Tuning a nanobody against a Rhodobacterales toxin

The starting design was a 121-residue nanobody that sat against a mostly helical face of a toxin from Rhodobacterales, touching it with all three CDR loops. Every binding outcome here came from assessing the interface of a predicted structure, so neither structures nor outcomes were measured.

Target sequence, possibly one domain of the toxin: MADPRWVIRPAARADLAAIWRYGLETWGEAQADAYADSLFALFDLLADFPEMARERSEFTPPVRIHPSGAHLVIYRLEQGCPDILRILHARQDLTAYLSE

Starting nanobody: QWQLVESGGGLVQAGGSLRLSCTASGFTVRFYLMGWYRQTAGNEREWVAFIWIGGYTQYADSVEGRFTISRDNAKNTVYLQMNSLKPEDTAVYYCAADSGENEDSDDFDYWGQGTPVTVSS

A model of the two together, with the target as the first chain:
């Protein structure tokens, strides 16, 4: 019965929590909250335009990647619904986090 | 030790309102994903609402516009304000928390005991 616009994997939930906590320590609560809001706004946008980022076959399974601030949102589509896999810093080695 | 205690359930007529509370101990609700689920006999728990670490809220389609999730950080409590109640909303309502530490599980880490809500015609 639930009809979510997007879903988020446990690893990505952990990524979001870590990003928010880092922002709290670095910028303060108001800015950390605003940054998290921008990530959620992107998730809503991806629900509206699920294929806006191209599919990247160099990963197994293939993923789609869209930037948000200093981070990259890694997702795939499940029956047209964005499934958020990871939220990684743009300078991280994606192969280390996405290889299989 | 993390504990969640729900309260505020009861019997209400269709069209009525109830406010459920979930008071946490052992952790600060502000820093975690908190949610409400509900369950009818013989069925799996159904997601109702989330409130995320930054205050972003998300609702199941069946309750959007009628239910509001919120939190009071000073009381370490999450609320579910349920308006325009329907008989279909009859269920046991559970509060849940996700610590964000278990990267391998879809399940929430902690659950309350549940508070029953009955909406009569």
């Amino acid at each position: 019965m639930a009809d979510p616009r997007w879903v988020i994997r446990p690893a990505a939930r952990a990524d979001l929590a870590a990003i928010w906590r880092y922002g709290l320590e670095t910028w303060g609560e108001a800015q950390a909250d605003a940054y998290a809001d921008s990530l959620f706004a992107l998730f809503d946008l991806l629900a509206d335009f699920p294929e806006m980022a191209r599919e990247r076959s160099e990963f197994t399974p293939p993923v789609r990647i869209h930037p948000s601030g200093a981070h990259l949102v890694i997702y795939r589509l499940e029956q047209g619904c964005p499934d958020i896999l990871r939220i990684l810093h743009a300078r991280q080695d994606l192969t280390a986090y996405l290889s299989e | 030790q993390w504990q969640l205690v729900e309260s505020g359930g009861g019997l209400v007529q269709a069209g009525g309102s109830l406010r459920l509370s979930c008071t946490a101990s052992g952790f600060t609700v502000r820093f975690y994903l908190m949610g409400w689920y509900r369950q009818t006999a013989g069925n799996e728990r159904e997601w109702v609402a989330f409130i995320w670490i930054g205050g972003y809220t998300q609702y199941a389609d069946s309750v959007e516009g009628r239910f509001t999730i919120s939190r009071d950080n000073a009381k370490n409590t999450v609320y579910l304000q349920m308006n325009s109640l329907k008989p279909e909303d009859t269920a046991v309502y559970y509060c849940a928390a996700d610590s964000g530490e278990n990267e391998d599980s879809d399940d929430f880490d902690y659950w309350g005991q549940g508070t029953p809500v009955t909406v009569s015609s």

Residues are numbered sequentially along each chain, without an antibody scheme. In CDR1, R30 and F31 rested on target W20, and R30 formed salt bridges with target E29 and D33. In CDR2, W52 and I53 covered a largely hydrophobic stretch including target W6, I8, L16, A17 and F40, while Y56 hydrogen-bonded to target D44. In CDR3, D98 paired with target R13, and E103 lay against target A11 and A14. Each mutant was made from, and compared with, the best design so far, called the working design.

The first mutant, W52F with E103R, was predicted to stabilize the complex. The smaller F52 kept target W6, I8 and F40 but gave up R13 and L16. R103 formed a salt bridge with target D15, although it also came near the positive target R86. Replacing an acid with a base beside D15 plausibly helped, but the two mutations were not separated. Both entered the working design.

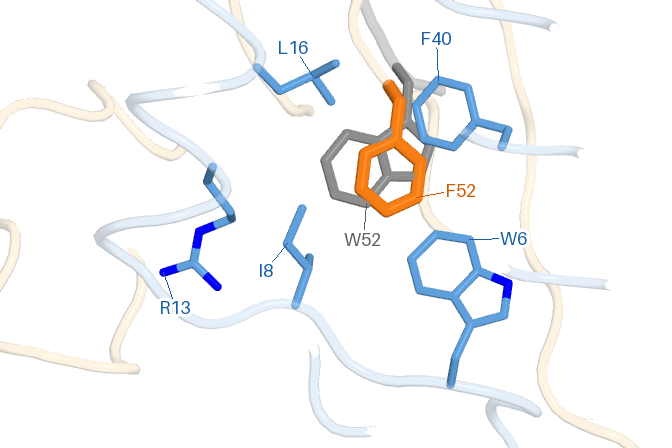
W52F beside target W6, I8, R13, L16 and F40, with the old side chain in gray, the new one in orange and target residues in blue. In every panel, a dashed line is a polar contact in that particular model; the discussion ignores those that don't recur across predictions.

T28D with I53P was expected to leave affinity about the same. Position 28 made no lasting contact as either residue, and proline touched target A17 and W20 just as isoleucine had. Binder R30 lost its salt bridge to target E29 without an evident net cost. Neither mutation was kept.

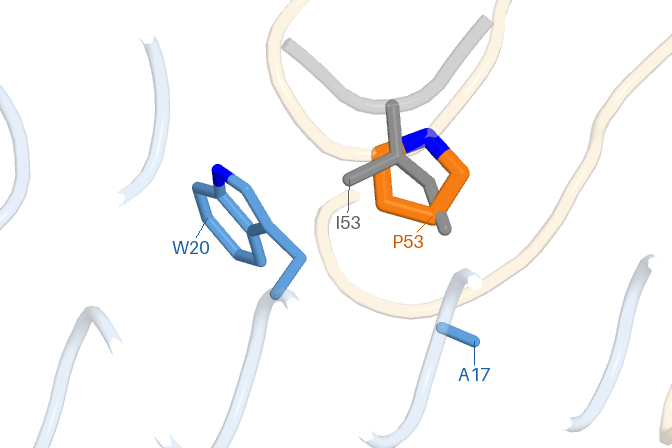
I53P beside target A17 and W20.

Pairing I53L with D106S was expected to hurt. Leucine preserved the contacts with target A17 and W20. In the working design, D106 formed a salt bridge with target R9 and leaned on P10, whereas the small, neutral serine did neither. That loss seemed the likelier cause, and the mutant was dropped.

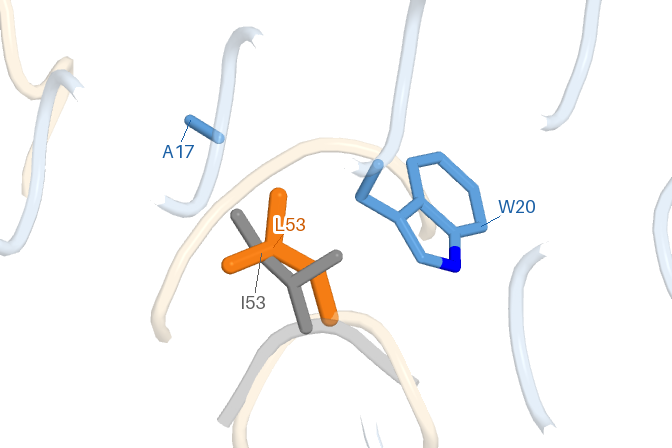
I53L next to target A17 and W20.

I53P returned alongside D104E, and the predicted stability hardly moved. Proline again met target A17 and W20, while neither acid at position 104 settled against the toxin. Binder Y32 gained a hydrogen bond to target R21, but the working design stayed as it was.

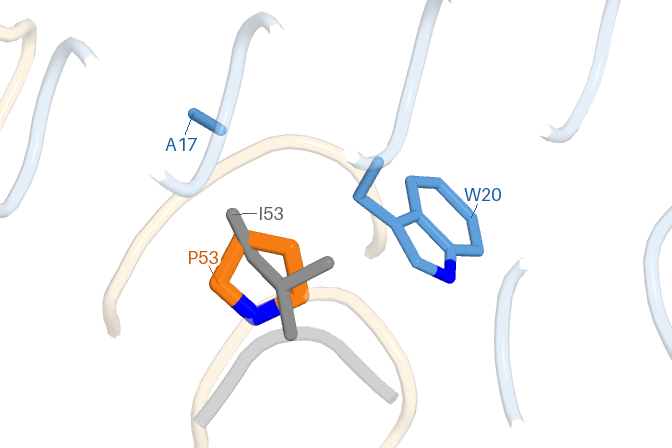
I53P with target A17 and W20.

N102V with D106F was predicted to destabilize the complex. Position 102 only grazed the target before and after. F106 found target V7 and R9 and made a backbone hydrogen bond to R13, but its uncharged ring could not keep the salt bridge to R9. The new contacts apparently fell short of replacing the aspartate, and the pair was set aside.

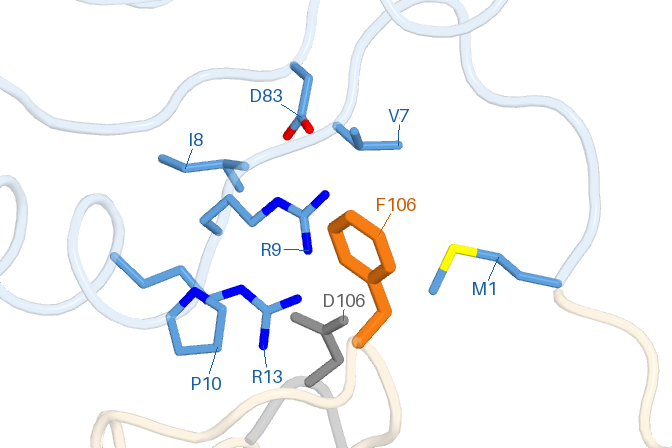
D106F among target residues including V7, R9, P10 and R13.

For L33D with Q58V, the expectation was a large drop in affinity, and neither was retained. L33 had lain against target R13, and Q58 had touched target W6 and hydrogen-bonded to its backbone. The mutant could not be placed reliably, so its contacts were unknown. Valine's side chain cannot make that bond, and burying an aspartate may have been costly even near an arginine.

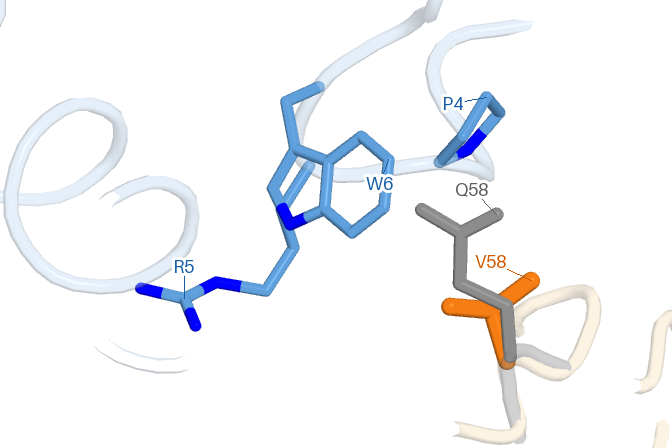
Q58V laid onto the earlier design's pose, near target P4, R5 and W6.

The mutant carrying F31W and D106N was expected to reduce affinity. W31 kept phenylalanine's contacts with target W20 and L24 and added a backbone hydrogen bond to R21. N106 still touched target P10 but lost the salt bridge to R9. Since asparagine is close to aspartate in shape, this again suggested that the charge mattered. The working design was unchanged.

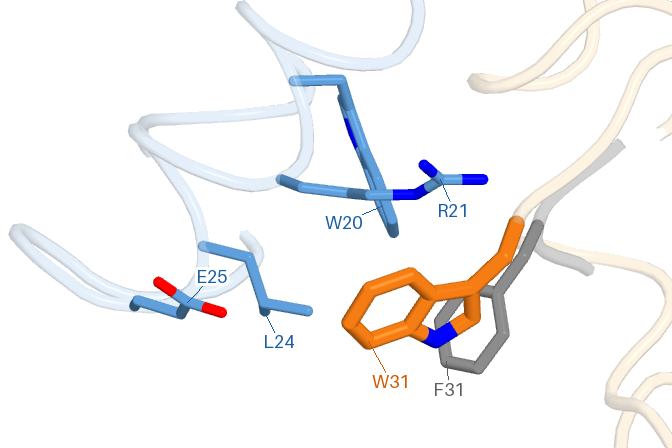
F31W beside target W20, R21, L24 and E25.

Together, F52K and Q58T were predicted to destabilize the complex severely and were discarded. No dependable pose emerged. F52 had covered target W6, I8 and F40, a greasy patch that would probably suit a charged lysine poorly, and threonine may have been too short to reach the backbone of target W6.

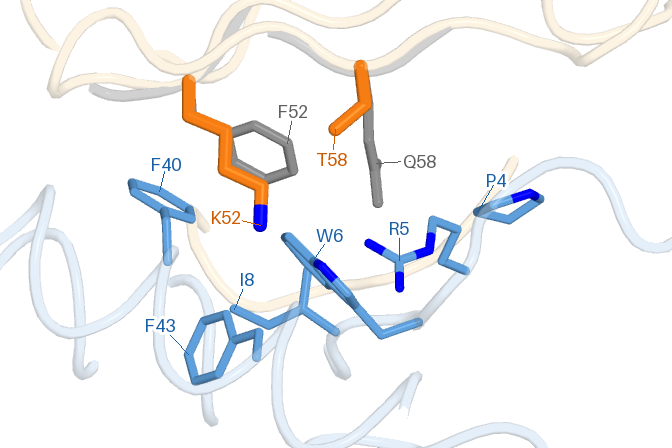
F52K and Q58T laid onto the earlier design's pose, near target residues including W6, I8 and F40.

R30S with L33K was expected to hurt badly, and it too was dropped. Its binding geometry was uncertain, leaving only the old contacts as a guide. Serine would lack both the reach of R30 across target W20 and its charge for E29, while K33 would put a positive group beside target R13.

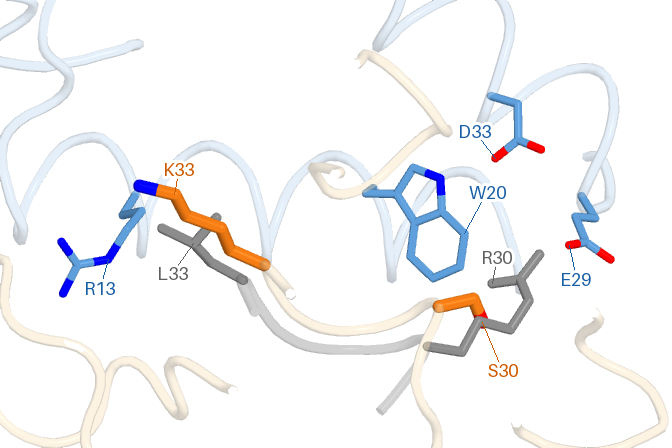
R30S and L33K with target R13, W20, E29 and D33.

Combining G54R and Y56W was expected to reduce affinity sharply. G54 had skimmed target W20, D33 and D37, and Y56 had rested on target W6 and F40 while hydrogen-bonding to D44. The mutant had no trustworthy pose and was not kept. Arginine may have lacked room despite the nearby acids, and tryptophan removed the tyrosine hydroxyl.

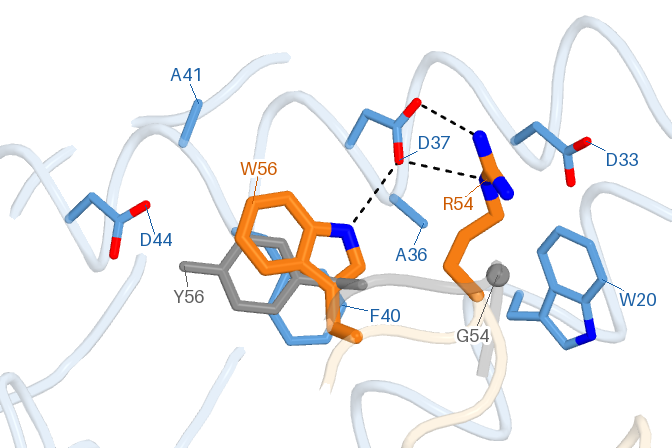
Y56W and G54R near target residues including W20, D33, D37, F40 and D44.

R30H with G54Y was predicted to destabilize the complex, so the working design stood. Again the model could not settle on a placement. A shorter, mostly neutral histidine would probably forfeit the salt bridge to target E29, and tyrosine, like arginine before it, may have crowded the space where glycine fitted.

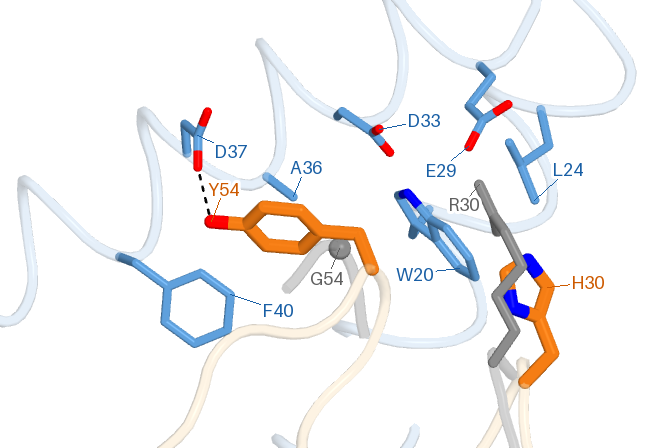
G54Y and R30H near target residues including W20, E29, D33 and D37.

F52L with Y56R was expected to hurt. L52 held on to target W6 and F40 but lost I8. R56 stayed on target F40 and turned the hydrogen bond with D44 into a salt bridge, but let go of W6. The added charge pair seemingly did not make up for two missing aromatic rings, and neither mutation went forward.

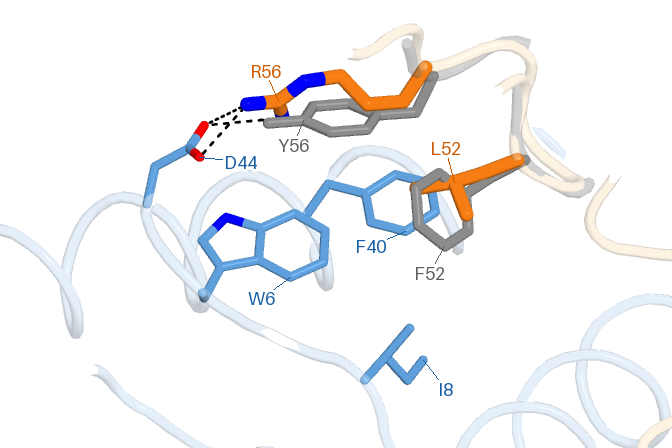
Y56R and F52L beside target W6, I8, F40 and D44.

The reversion F52W, combined with G100L, was predicted to stabilize the complex greatly. Tryptophan kept target I8 and F40 and exchanged W6 for L16. Where G100 had only brushed target A14, leucine lay against R13 and A17, a sensible place for a hydrocarbon given arginine's long stem and alanine's methyl group. Nearby, binder R103 gained a backbone-to-backbone hydrogen bond with target A11, and binder D106 gained a backbone hydrogen bond to target R13, suggesting a better-seated CDR3. This mutant became the working design.

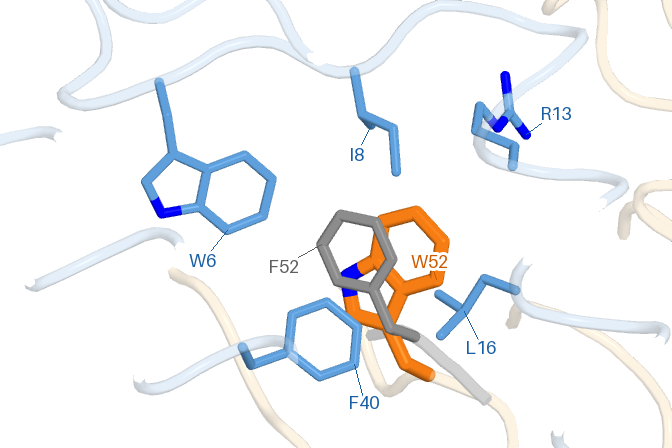
F52W among target W6, I8, R13, L16 and F40.

F31M with D104Y was expected to make little difference. The flexible, hydrophobic methionine covered target W20 and L24 as the ring had, and also reached R21. Position 104 remained at the fringe of target P10. The pair was not adopted.

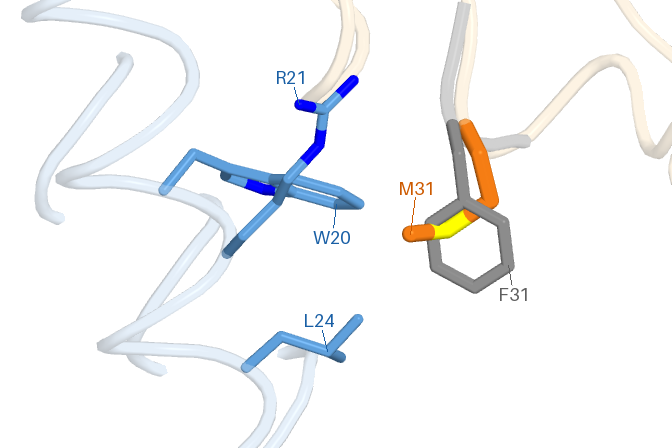
F31M beside target W20, R21 and L24.

W52Y with R103Y was expected to reduce affinity greatly. Y52 retained target I8 and F40 but touched W6 in place of L16. Y103 kept only target A14, losing the salt bridge to D15 and the backbone bond with A11. Either mutation could have contributed, and both were rejected.

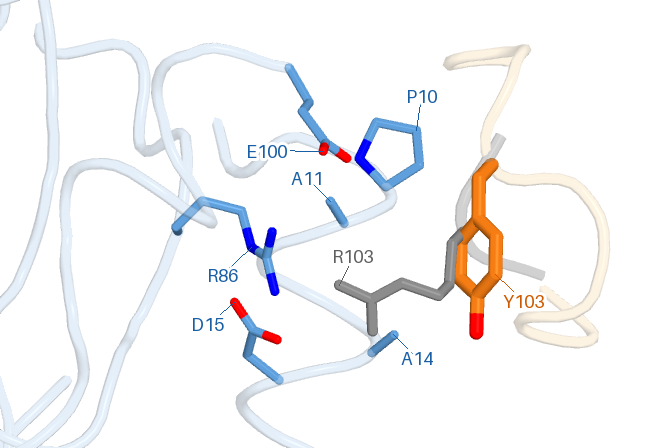
R103Y near target residues including A11, A14, D15 and R86.

When R103Y was instead paired with L100V, the mutant was predicted to destabilize the complex strongly. Valine still touched target R13 and A17, and Y103 kept the backbone bond with target A11 while hydrogen-bonding to D15. Binder W52 lost target L16. These modest shifts did not fully explain so large a setback, though both R103Y mutants lacked the D15 salt bridge and the L16 contact. The working design remained in place.

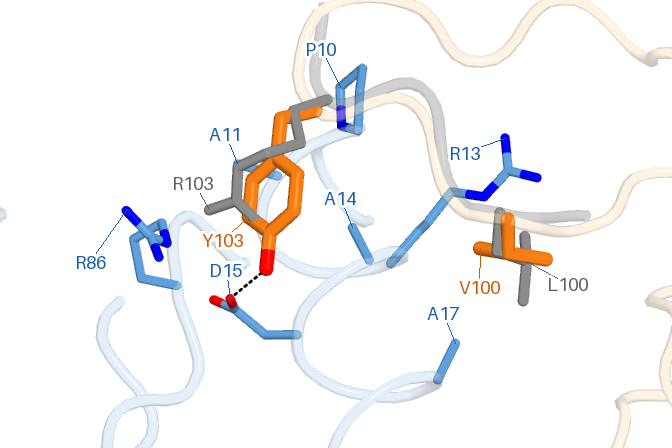
R103Y and L100V near target residues including A11, R13, D15 and A17.

I53P with L100G was expected to hurt considerably and was not kept. Proline touched target W20 but not A17, and glycine gave up target R13 and A17, so neither position now covered that alanine. Because I53P had been tolerated earlier, the missing leucine was the stronger suspect, although those earlier mutants had F52 next to the proline.

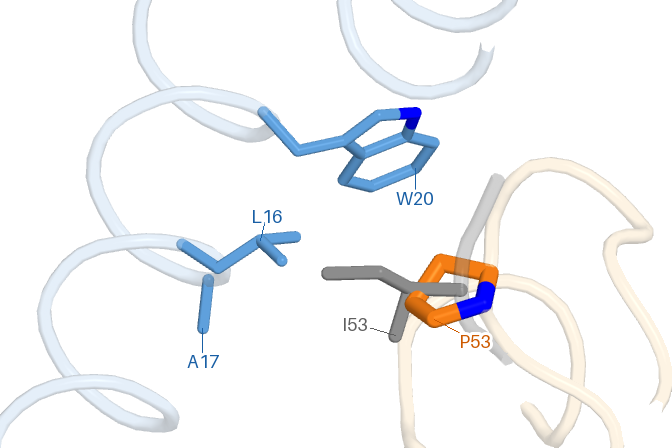
I53P beside target L16, A17 and W20.

The best design overall was the one produced by F52W with G100L. With position 52 back to tryptophan, it differed from the start only by G100L and E103R. Its interface was modelled with confidence, and its predicted binding was far better than that of the starting nanobody.

Final nanobody: QWQLVESGGGLVQAGGSLRLSCTASGFTVRFYLMGWYRQTAGNEREWVAFIWIGGYTQYADSVEGRFTISRDNAKNTVYLQMNSLKPEDTAVYYCAADSLENRDSDDFDYWGQGTPVTVSS

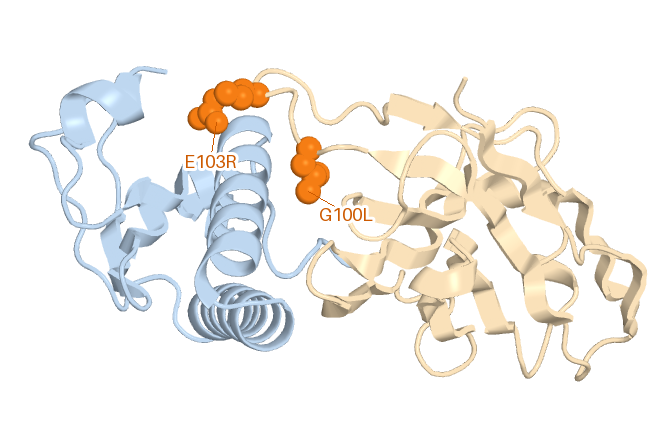
The whole final complex, with the target in pale blue, the binder in pale orange and side chains that differ from the start as orange spheres.

Because the mutations came in pairs, the preference at any single position remained an inference. The predictions favored an aromatic center, with binder W52 on target I8, L16 and F40, and binder Y56 on target F40 with a hydrogen bond to D44. In CDR3 they favored a leucine at 100 over target R13 and A17, an arginine at 103 for target D15, and an aspartate at 106, though that was tested only before L100 arrived. Binder D98, never varied, paired with target R13. Around target W20, they favored a long, positive R30 reaching target E29 and D33, with nonpolar residues at binder 31 and 53.

Binder positions 28 and 104, which had little contact with the toxin, tolerated the changes tried. The predictions went against mutants that put a charge at binder 33 or 52, added bulk at 54, replaced R30 or Y56, shortened Q58 or L100, or removed the charge at 103 or 106.